User: The target is the Roadblock/LAMTOR2 domain-containing protein from Caldisericota bacterium.

Target sequence: MGKEEVLNEIINIPGVVGAVLYSNDLEDHMAKLTLDIDEKVLGGLGVSIIGFWEEIASSLEMGDIEEMIVETKRGRFLIYKILNYVLIILTTKAGNLGTIKYNLNKVIKQLRSTY

Starting minibinder: DDDDDDELEIERDDDGGFRMRFTADVEDAEENDPDEVFEFIREQLQKLRDVIRDPDRSPEEKAELIKQIARDMLNGMRSILKQIDEKLEQQ

Structure prediction before any mutation:
């Protein structure tokens, strides 16, 4: 399954309003958004958060960060590390988080087994 | 006394990794230029690396500095989180 097909599946999950996939070297990214949000801002936020915590976790020998969720009043930022990529997903609070994570888990497993 | 309502939860997985969840109250955050915020965050990451690798600091001093750096980085990020959060209202 290609990167565009993965992002299309993610953006069609009810409650998801944005998805950005960034390569670790920051040379490539792909984005699907239903809102007027700068994809570089959303992606940069996710990459920065994951990079910061990876430094701390490595120094404390905590293992790999698999998922980070940041919640605000109106939305959720779901961030996943996938070997050579970071996946950043923006949802509203109207979507059920458990349902969203269930549908994401399938796609993320496919990404991790491919890349 | 940090009167922030931010909460951090960490859960260890049986598979050797961990998951994190953070709730951020961003309504009072200043709205700064994202490029300036990202530059600030990069500076905090460099400070973090320098603290971790400093041979002259005790583990206790490092822990205190790392906590302050983490707090400063999260506070800087609140500006970006607020800007994105406000876009969600306009749906």
């Amino acid at each position: 399954m290609g990167k565009e097909e993965v992002l299309n599946e993610i953006i069609n999950i009810p409650g998801v309003v944005g998805a950005v996939l960034y390569s670790n070297d920051l040379e490539d990214h792909m984005a699907k958004l239903t809102l007027d949000i700068d994809e570089k801002v959303l992606g940069g936020l996710g990459v920065s958060i994951i990079g910061f915590w990876e430094e701390i976790a490595s120094s404390l020998e905590m293992g790999d960060i698999e998922e980070m969720i940041v919640e605000t009043k109106r939305g959720r930022f779901l961030i996943y590390k996938i070997l050579n990529y970071v996946l950043i997903i923006l949802t509203t609070k109207a979507g059920n988080l458990g349902t969203i994570k269930y549908n994401l888990n399938k796609v993320i497993k496919q990404l991790r087994s491919t890349y | 006394d940090d009167d922030d309502d931010d909460e951090l939860e960490i859960e260890r997985d049986d598979d050797g990794g961990f998951r994190m969840r953070f709730t951020a109250d961003v309504e009072d955050a200043e709205e700064n230029d994202p490029d300036e915020v990202f530059e600030f965050i990069r500076e905090q990451l460099q400070k973090l690396r320098d603290v971790i690798r400093d041979p002259d600091r005790s583990p206790e001093e490092k822990a205190e500095l790392i906590k302050q750096i983490a707090r400063d980085m999260l506070n800087g990020m609140r500006s970006i989180l607020k800007q994105i959060d406000e876009k969600l209202e306009q749906q």

Nothing here is measured; every structure and effect is a prediction. What does I84L do in the binder?

Expert: Predicted stability stays about the same, so the starting design remains the baseline. In the binder's second helix, Ile84 rests against target Ile37, Leu42, Phe77 and Leu90. Leucine trades Ile37 and Leu90 for Val41 and Leu45, apparently an even exchange of hydrophobic contacts.

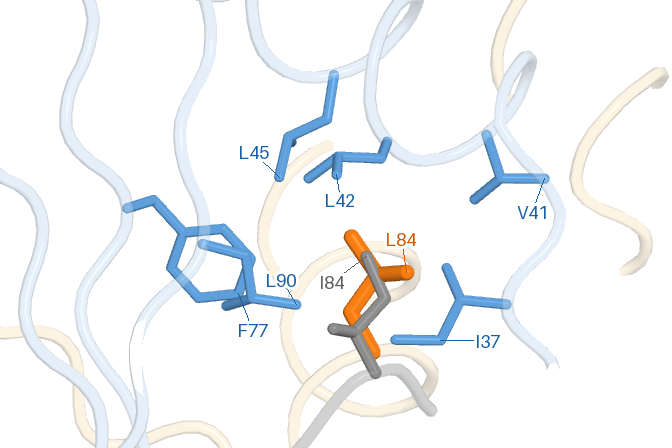
I84L, with the old side chain in gray, the new in orange, and target Ile37, Val41, Leu42, Leu45, Phe77 and Leu90 in blue. Throughout, dashed lines are the polar contacts of just the one model drawn; the text follows the consensus of the predictions, so the two can differ.

User: What about F18H, R19G and L88F together?

Expert: This variant is predicted to destabilize the complex and is dropped. On the binder's second strand, His18 hydrogen-bonds to the backbone of target Met62 but loses phenylalanine's packing against Ala57, Met62 and Ile65. Gly19 gives up a salt bridge to target Glu67. Phe88 reaches more of the target than leucine does, so the strand changes are the likelier cause.

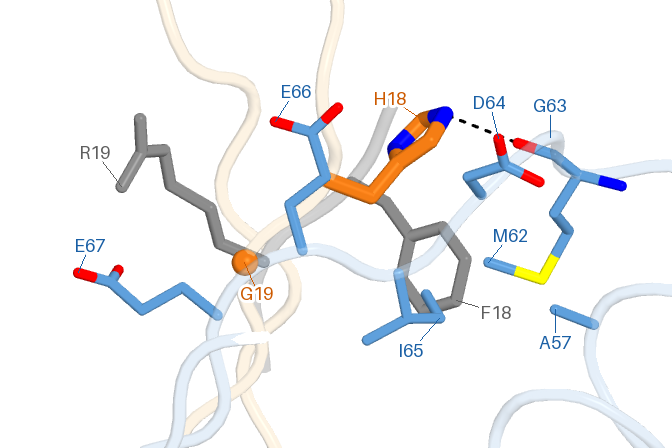
F18H and R19G beside target Ala57, Met62, Ile65 and Glu67.

User: And E89N?

Expert: The prediction is essentially unchanged, and the baseline stays. Near the end of the second helix, Asn89 still touches target Arg74 but lacks glutamate's salt bridge, which seems dispensable.

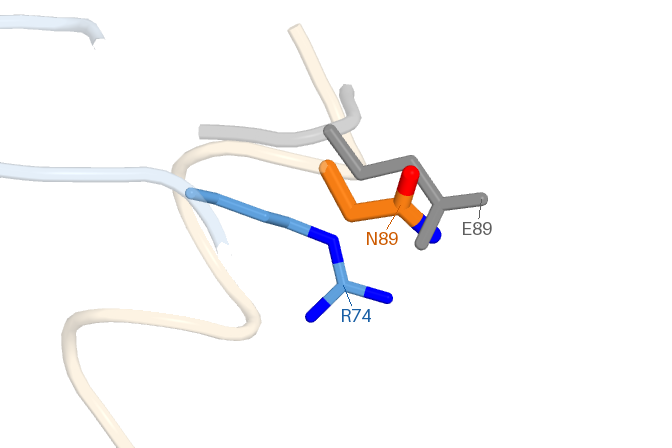
E89N next to target Arg74.

User: How do F18M, M20V and L88Q fare?

Expert: Together they are predicted to destabilize the complex, so none is kept. Met18 retains target Ala57, Met62 and Ile65 but no longer packs against Gly63 and Asp64. Val20 still meets target Trp53 and Met68, and Gln88 adds a hydrogen bond to the backbone of target Thr91. The smaller strand residues may fill their sites less well, though no substitution is isolated.

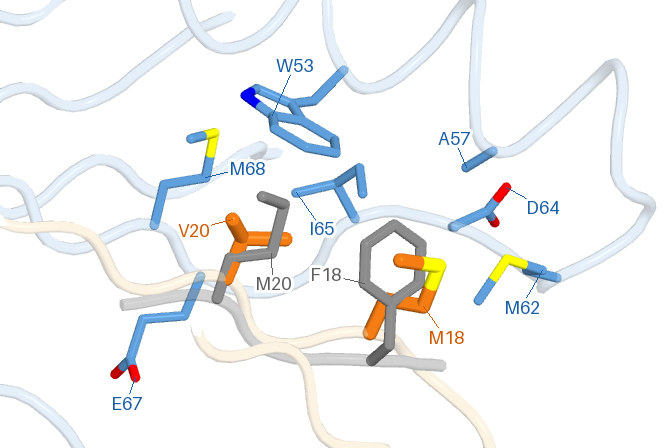
F18M and M20V with target Trp53, Ala57, Met62, Ile65 and Met68.

User: What happens with F22W?

Expert: It is predicted to stabilize the complex and becomes the baseline. Trp22 preserves the second strand's backbone hydrogen bonds to target Ile69 and Glu71 and its contact with Val70, while also reaching Met68. The larger ring probably fills the hydrophobic space beside the paired strands more completely.

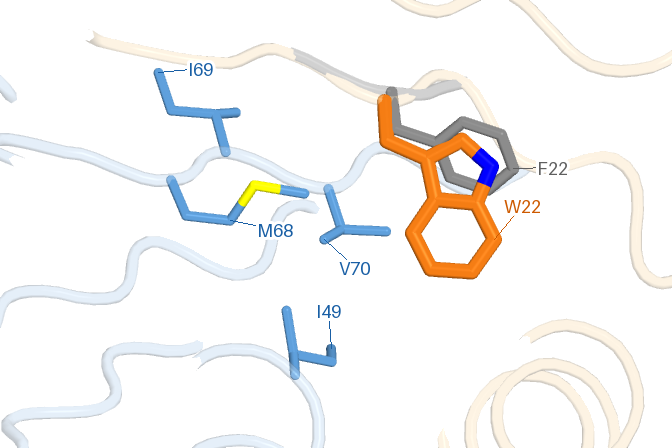
F22W among target Ile49, Met68, Ile69 and Val70.

User: What about R19G, M20T and D85S?

Expert: The prediction is a destabilized complex, and the F22W baseline stands. Gly19 only grazes target Glu67, and Thr20 keeps its backbone pairing but loses target Met68. In the second helix, Ser85 still hydrogen-bonds to target Thr72, without aspartate's salt bridge to Arg74 or its hydrogen bond to that residue's backbone. Any of these losses could contribute.

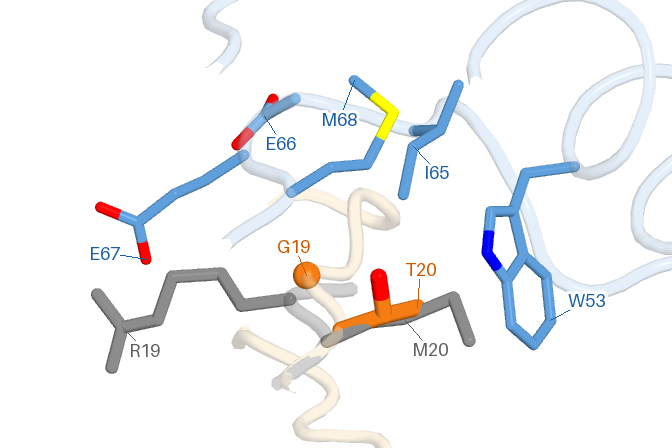
M20T and R19G near target Trp53, Glu67 and Met68.

User: And D5F, R12Q and M73H?

Expert: These are predicted to stabilize the complex, and all three join F22W in the baseline. Gln12, on the first strand, hydrogen-bonds to the backbone of target Met62, which arginine only brushes in the previous baseline. His73 lies against target Phe52 as methionine does, and loop position 5 has no lasting target contact either way. The hydrogen bond may help, but the credit belongs to the group.

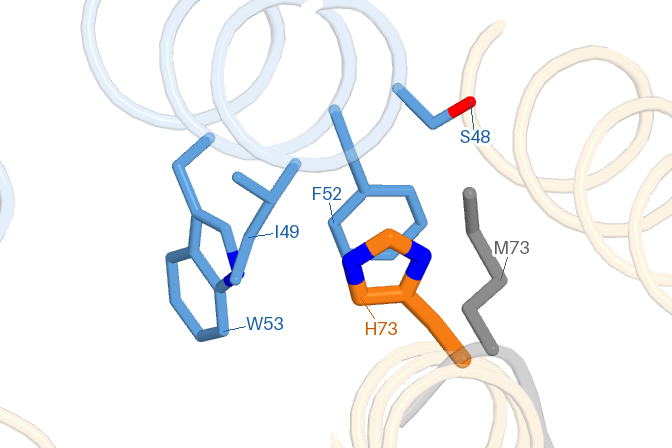
M73H with target Ser48, Ile49, Phe52 and Trp53.

User: What do R49H, K87A and L88A do?

Expert: They leave predicted stability about where it is and are not adopted. His49, in the first helix, replaces a salt bridge to target Glu55 with a hydrogen bond. The alanines give up packing against target Ile37, Arg74 and Leu90, while binder Gln91 picks up target Asp36. The second helix's tip seems tolerant, unless the changes offset each other.

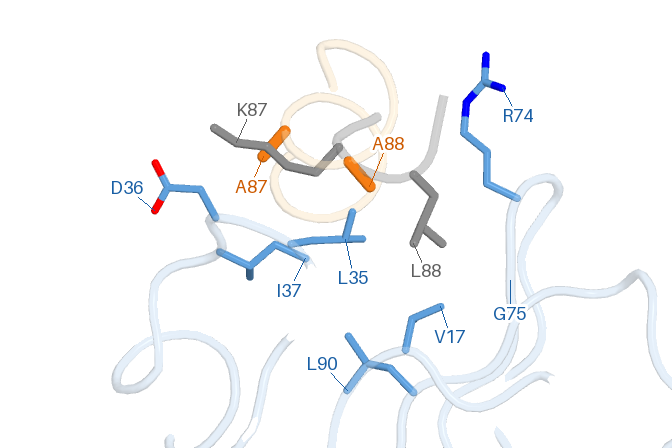
L88A and K87A near target Leu35, Ile37, Arg74 and Leu90.

User: How about F18E, L45R and D85L?

Expert: Destabilization is predicted, so the baseline holds. Glu18 loses target Ala57 and puts a charge beside nonpolar Met62 and Ile65. Leu85 cannot make aspartate's polar bonds to target Thr72 and Arg74. Both changes look costly, whereas Arg45 gains a salt bridge to target Glu55.

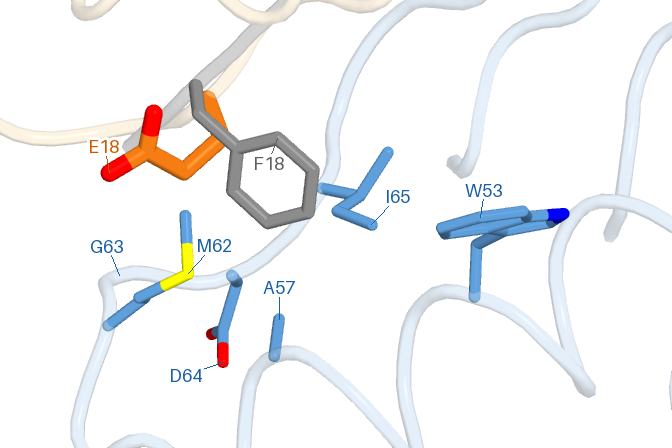
F18E beside target Trp53, Ala57, Met62 and Ile65.

User: What does L45R do alone?

Expert: Its predicted effect is neutral, and it is not kept. Binder Leu45, in the first helix, touches target Phe52 and Glu55. Arginine keeps Phe52, adds Gly51 and pairs with the charge of Glu55, for no net benefit. This points to F18E, D85L or both as the previous variant's problem.

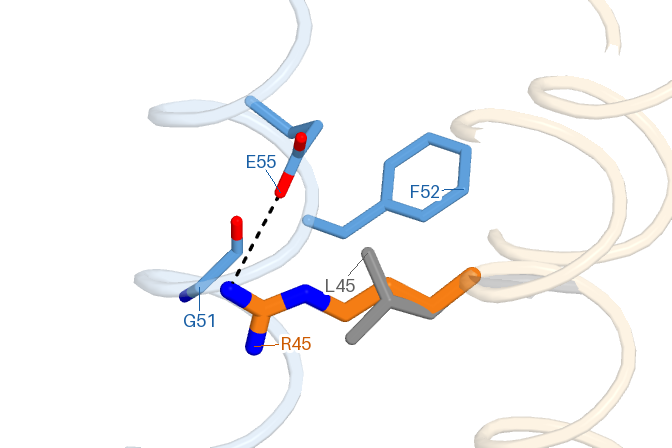
L45R with target Gly51, Phe52 and Glu55.

User: What about F38H, D85H and Q91W?

Expert: This combination is predicted to destabilize the complex severely and is discarded. In the first helix, Phe38 covers target Val41, Gly44 and Leu45, but histidine retains only Gly44. His85 keeps a hydrogen bond to target Thr72 and loses the Arg74 salt bridge. Terminal Trp91 adds target Val17 and Thr92, apparently too little to offset the lost packing and charge pairing.

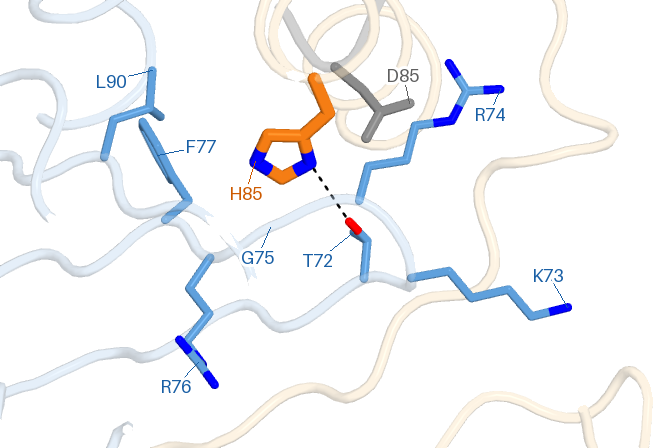
D85H among target Thr72, Arg74, Gly75 and Arg76.

User: And R53E, M77L and I84A?

Expert: Little changes in predicted stability, so the baseline remains. Glu53 loses arginine's salt bridge to target Glu55, and Leu77 keeps target Leu45 and Ile49 but not Ser48. Ala84 holds target Phe77 while letting go of Ile37 and Leu42. As with I84L, the exact shape at binder position 84 seems unimportant.

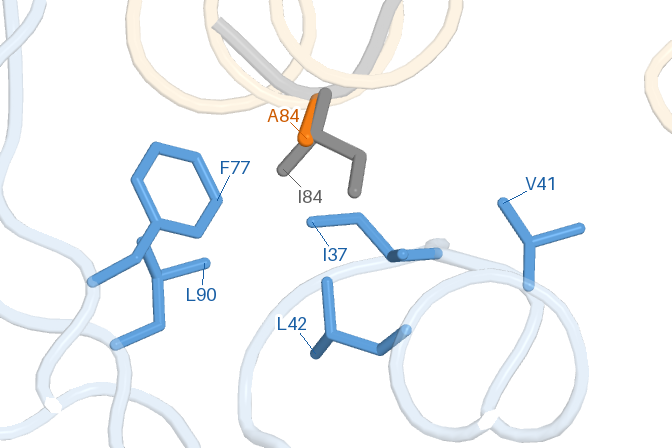
I84A facing target Ile37, Leu42 and Phe77.

User: How does L45K compare?

Expert: It is predicted neither to stabilize nor to destabilize the complex, and leucine stays. Lysine contacts target Gly51 instead of Phe52 and Glu55, and binder Arg53 loses its salt bridge to that glutamate. With arginine also neutral, this position appears to accept long, positively charged side chains.

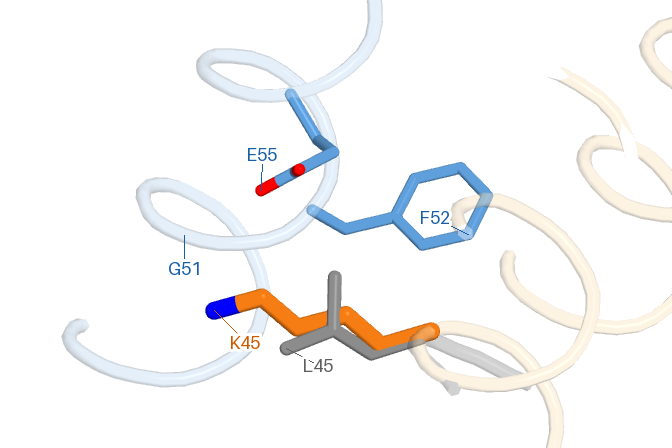
L45K beside target Gly51, Phe52 and Glu55.

User: What happens with G17L, R21L and A24K?

Expert: A large destabilization is predicted, and the variant is set aside. All three lie on the second strand. Leu17 meets target Glu66, Leu21 exchanges a salt bridge to target Glu71 for packing against Ile69 and Glu71, and Lys24 keeps its backbone pairing. Elsewhere, binder Leu8, Gln12 and Trp22 lose target Trp53, Met62 and Ile49, respectively, though other contacts form. The sheet may shift, but the contacts do not clearly explain so large an effect.

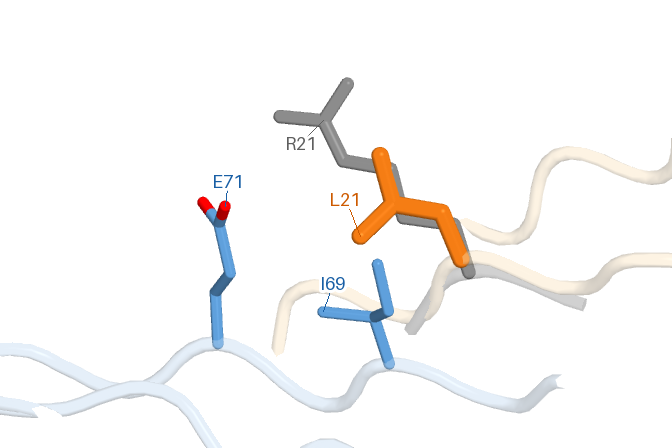
R21L with target Ile69 and Glu71.

User: What about E89H?

Expert: Predicted stability holds steady, as does the baseline. Like asparagine, histidine stays against target Arg74 without the salt bridge, again suggesting that this charge pair adds little.

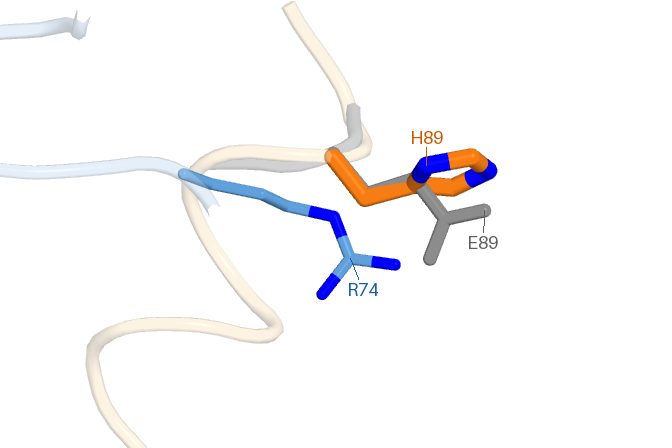
E89H beside target Arg74.

User: And R49K?

Expert: This substitution is neutral in the prediction and is not carried forward. Lys49 touches target Glu55 but no longer forms a salt bridge. Such pairs often contribute little when water competes for the charges, which may apply here.

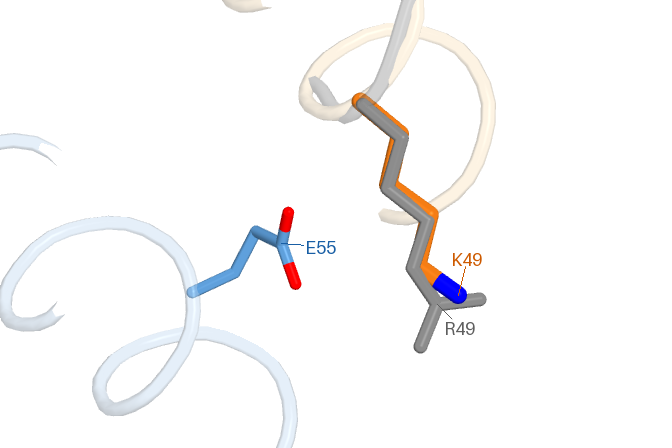
R49K next to target Glu55.

User: What does I69W do?

Expert: It is predicted to destabilize the complex, so isoleucine stays. Binder Ile69, in the second helix, sits against target Phe52, whereas tryptophan hardly contacts it. Binder His73 gains target Ile49 and Trp53, while Trp22 loses target Ile49. The bulky ring probably fits poorly and disturbs the packing around it.

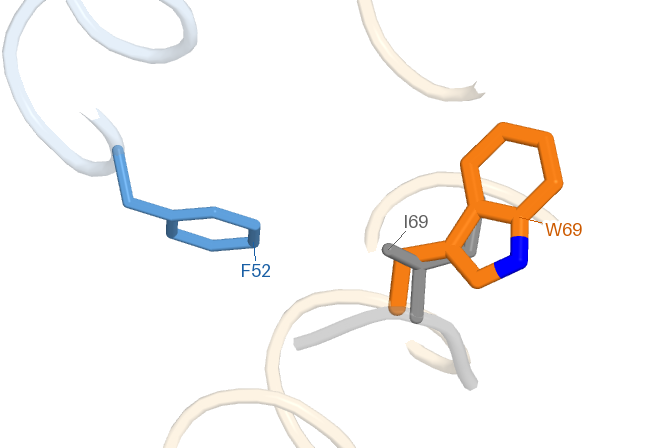
I69W with target Phe52.

User: How about I66V?

Expert: No appreciable change in stability is predicted, and the baseline is retained. Valine is one carbon smaller and nearly loses this second-helix position's contact with target Ile56, so that contact seems minor.

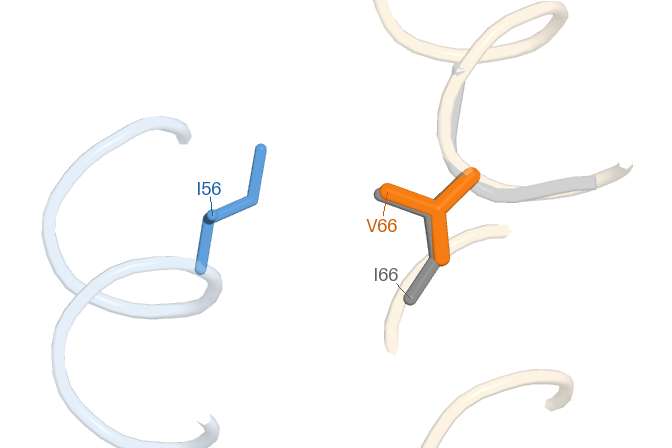
I66V near target Ile56.

User: And R21S?

Expert: The complex is predicted to be about as stable as before, and arginine stays. Ser21 loses the salt bridge to target Glu71 and only skims target Ile69. Losing that bridge is therefore unlikely, by itself, to explain the large drop in the variant containing R21L.

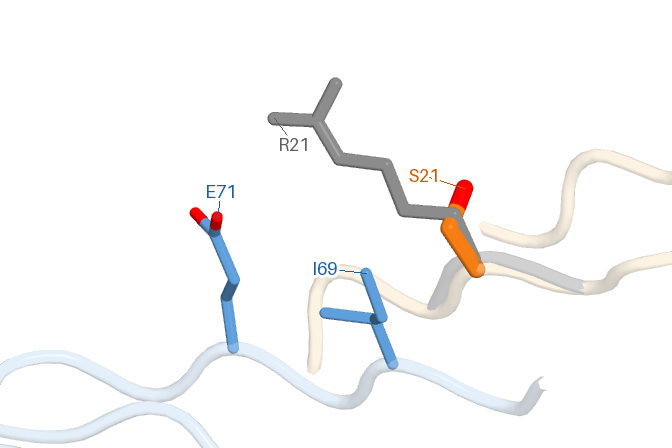
R21S beside target Ile69 and Glu71.

User: Which design comes out best overall?

Expert: It is the baseline carrying D5F, R12Q, F22W and M73H, predicted to form a far more stable complex than the starting design, with a confidently modelled interface.

Final sequence: DDDDFDELEIEQDDDGGFRMRWTADVEDAEENDPDEVFEFIREQLQKLRDVIRDPDRSPEEKAELIKQIARDHLNGMRSILKQIDEKLEQQ

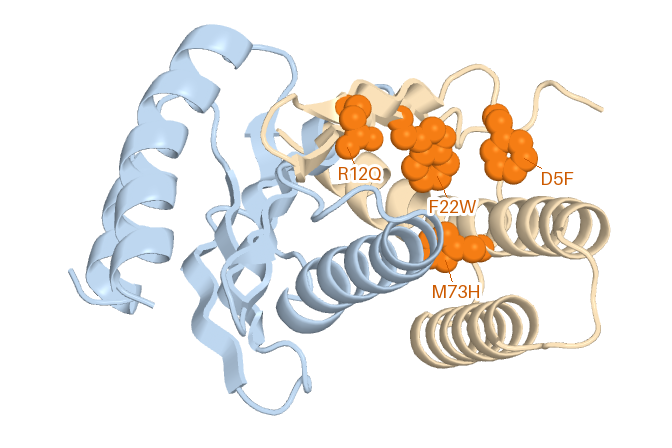
The final complex, with the target in pale blue, the binder in pale orange, and the D5F, R12Q, F22W and M73H side chains as orange spheres.

User: What does this target want from a binder?

Expert: The predictions favor a binder strand that pairs with the target backbone from Asp64 to Glu71 and carries large hydrophobic side chains: Phe18 against target Ala57, Met62 and Ile65, Met20 against Trp53 and Met68, and Trp22 against Ile49 and Val70. Only F22W shows a benefit in isolation; Phe5, Gln12 and His73 are favored as a set.

On the helices, they favor a compact hydrophobic residue like Ile69 against target Phe52, and probably aromatic Phe38 over target Val41 and Leu45 and acidic Asp85 at target Thr72 and Arg74. The case for binder positions 18, 20, 38 and 85 rests on combined substitutions. Positions 45, 66 and 84 are more forgiving, and the salt bridges from 21, 49 and 89 each appear optional.

The predictions argue against tryptophan at binder position 69, smaller or polar replacements at 18, 20 and 38, removing the charge at 85, and combining G17L, R21L and A24K. Glycine at 19 is also suspect, since it appears only in variants predicted to destabilize the complex.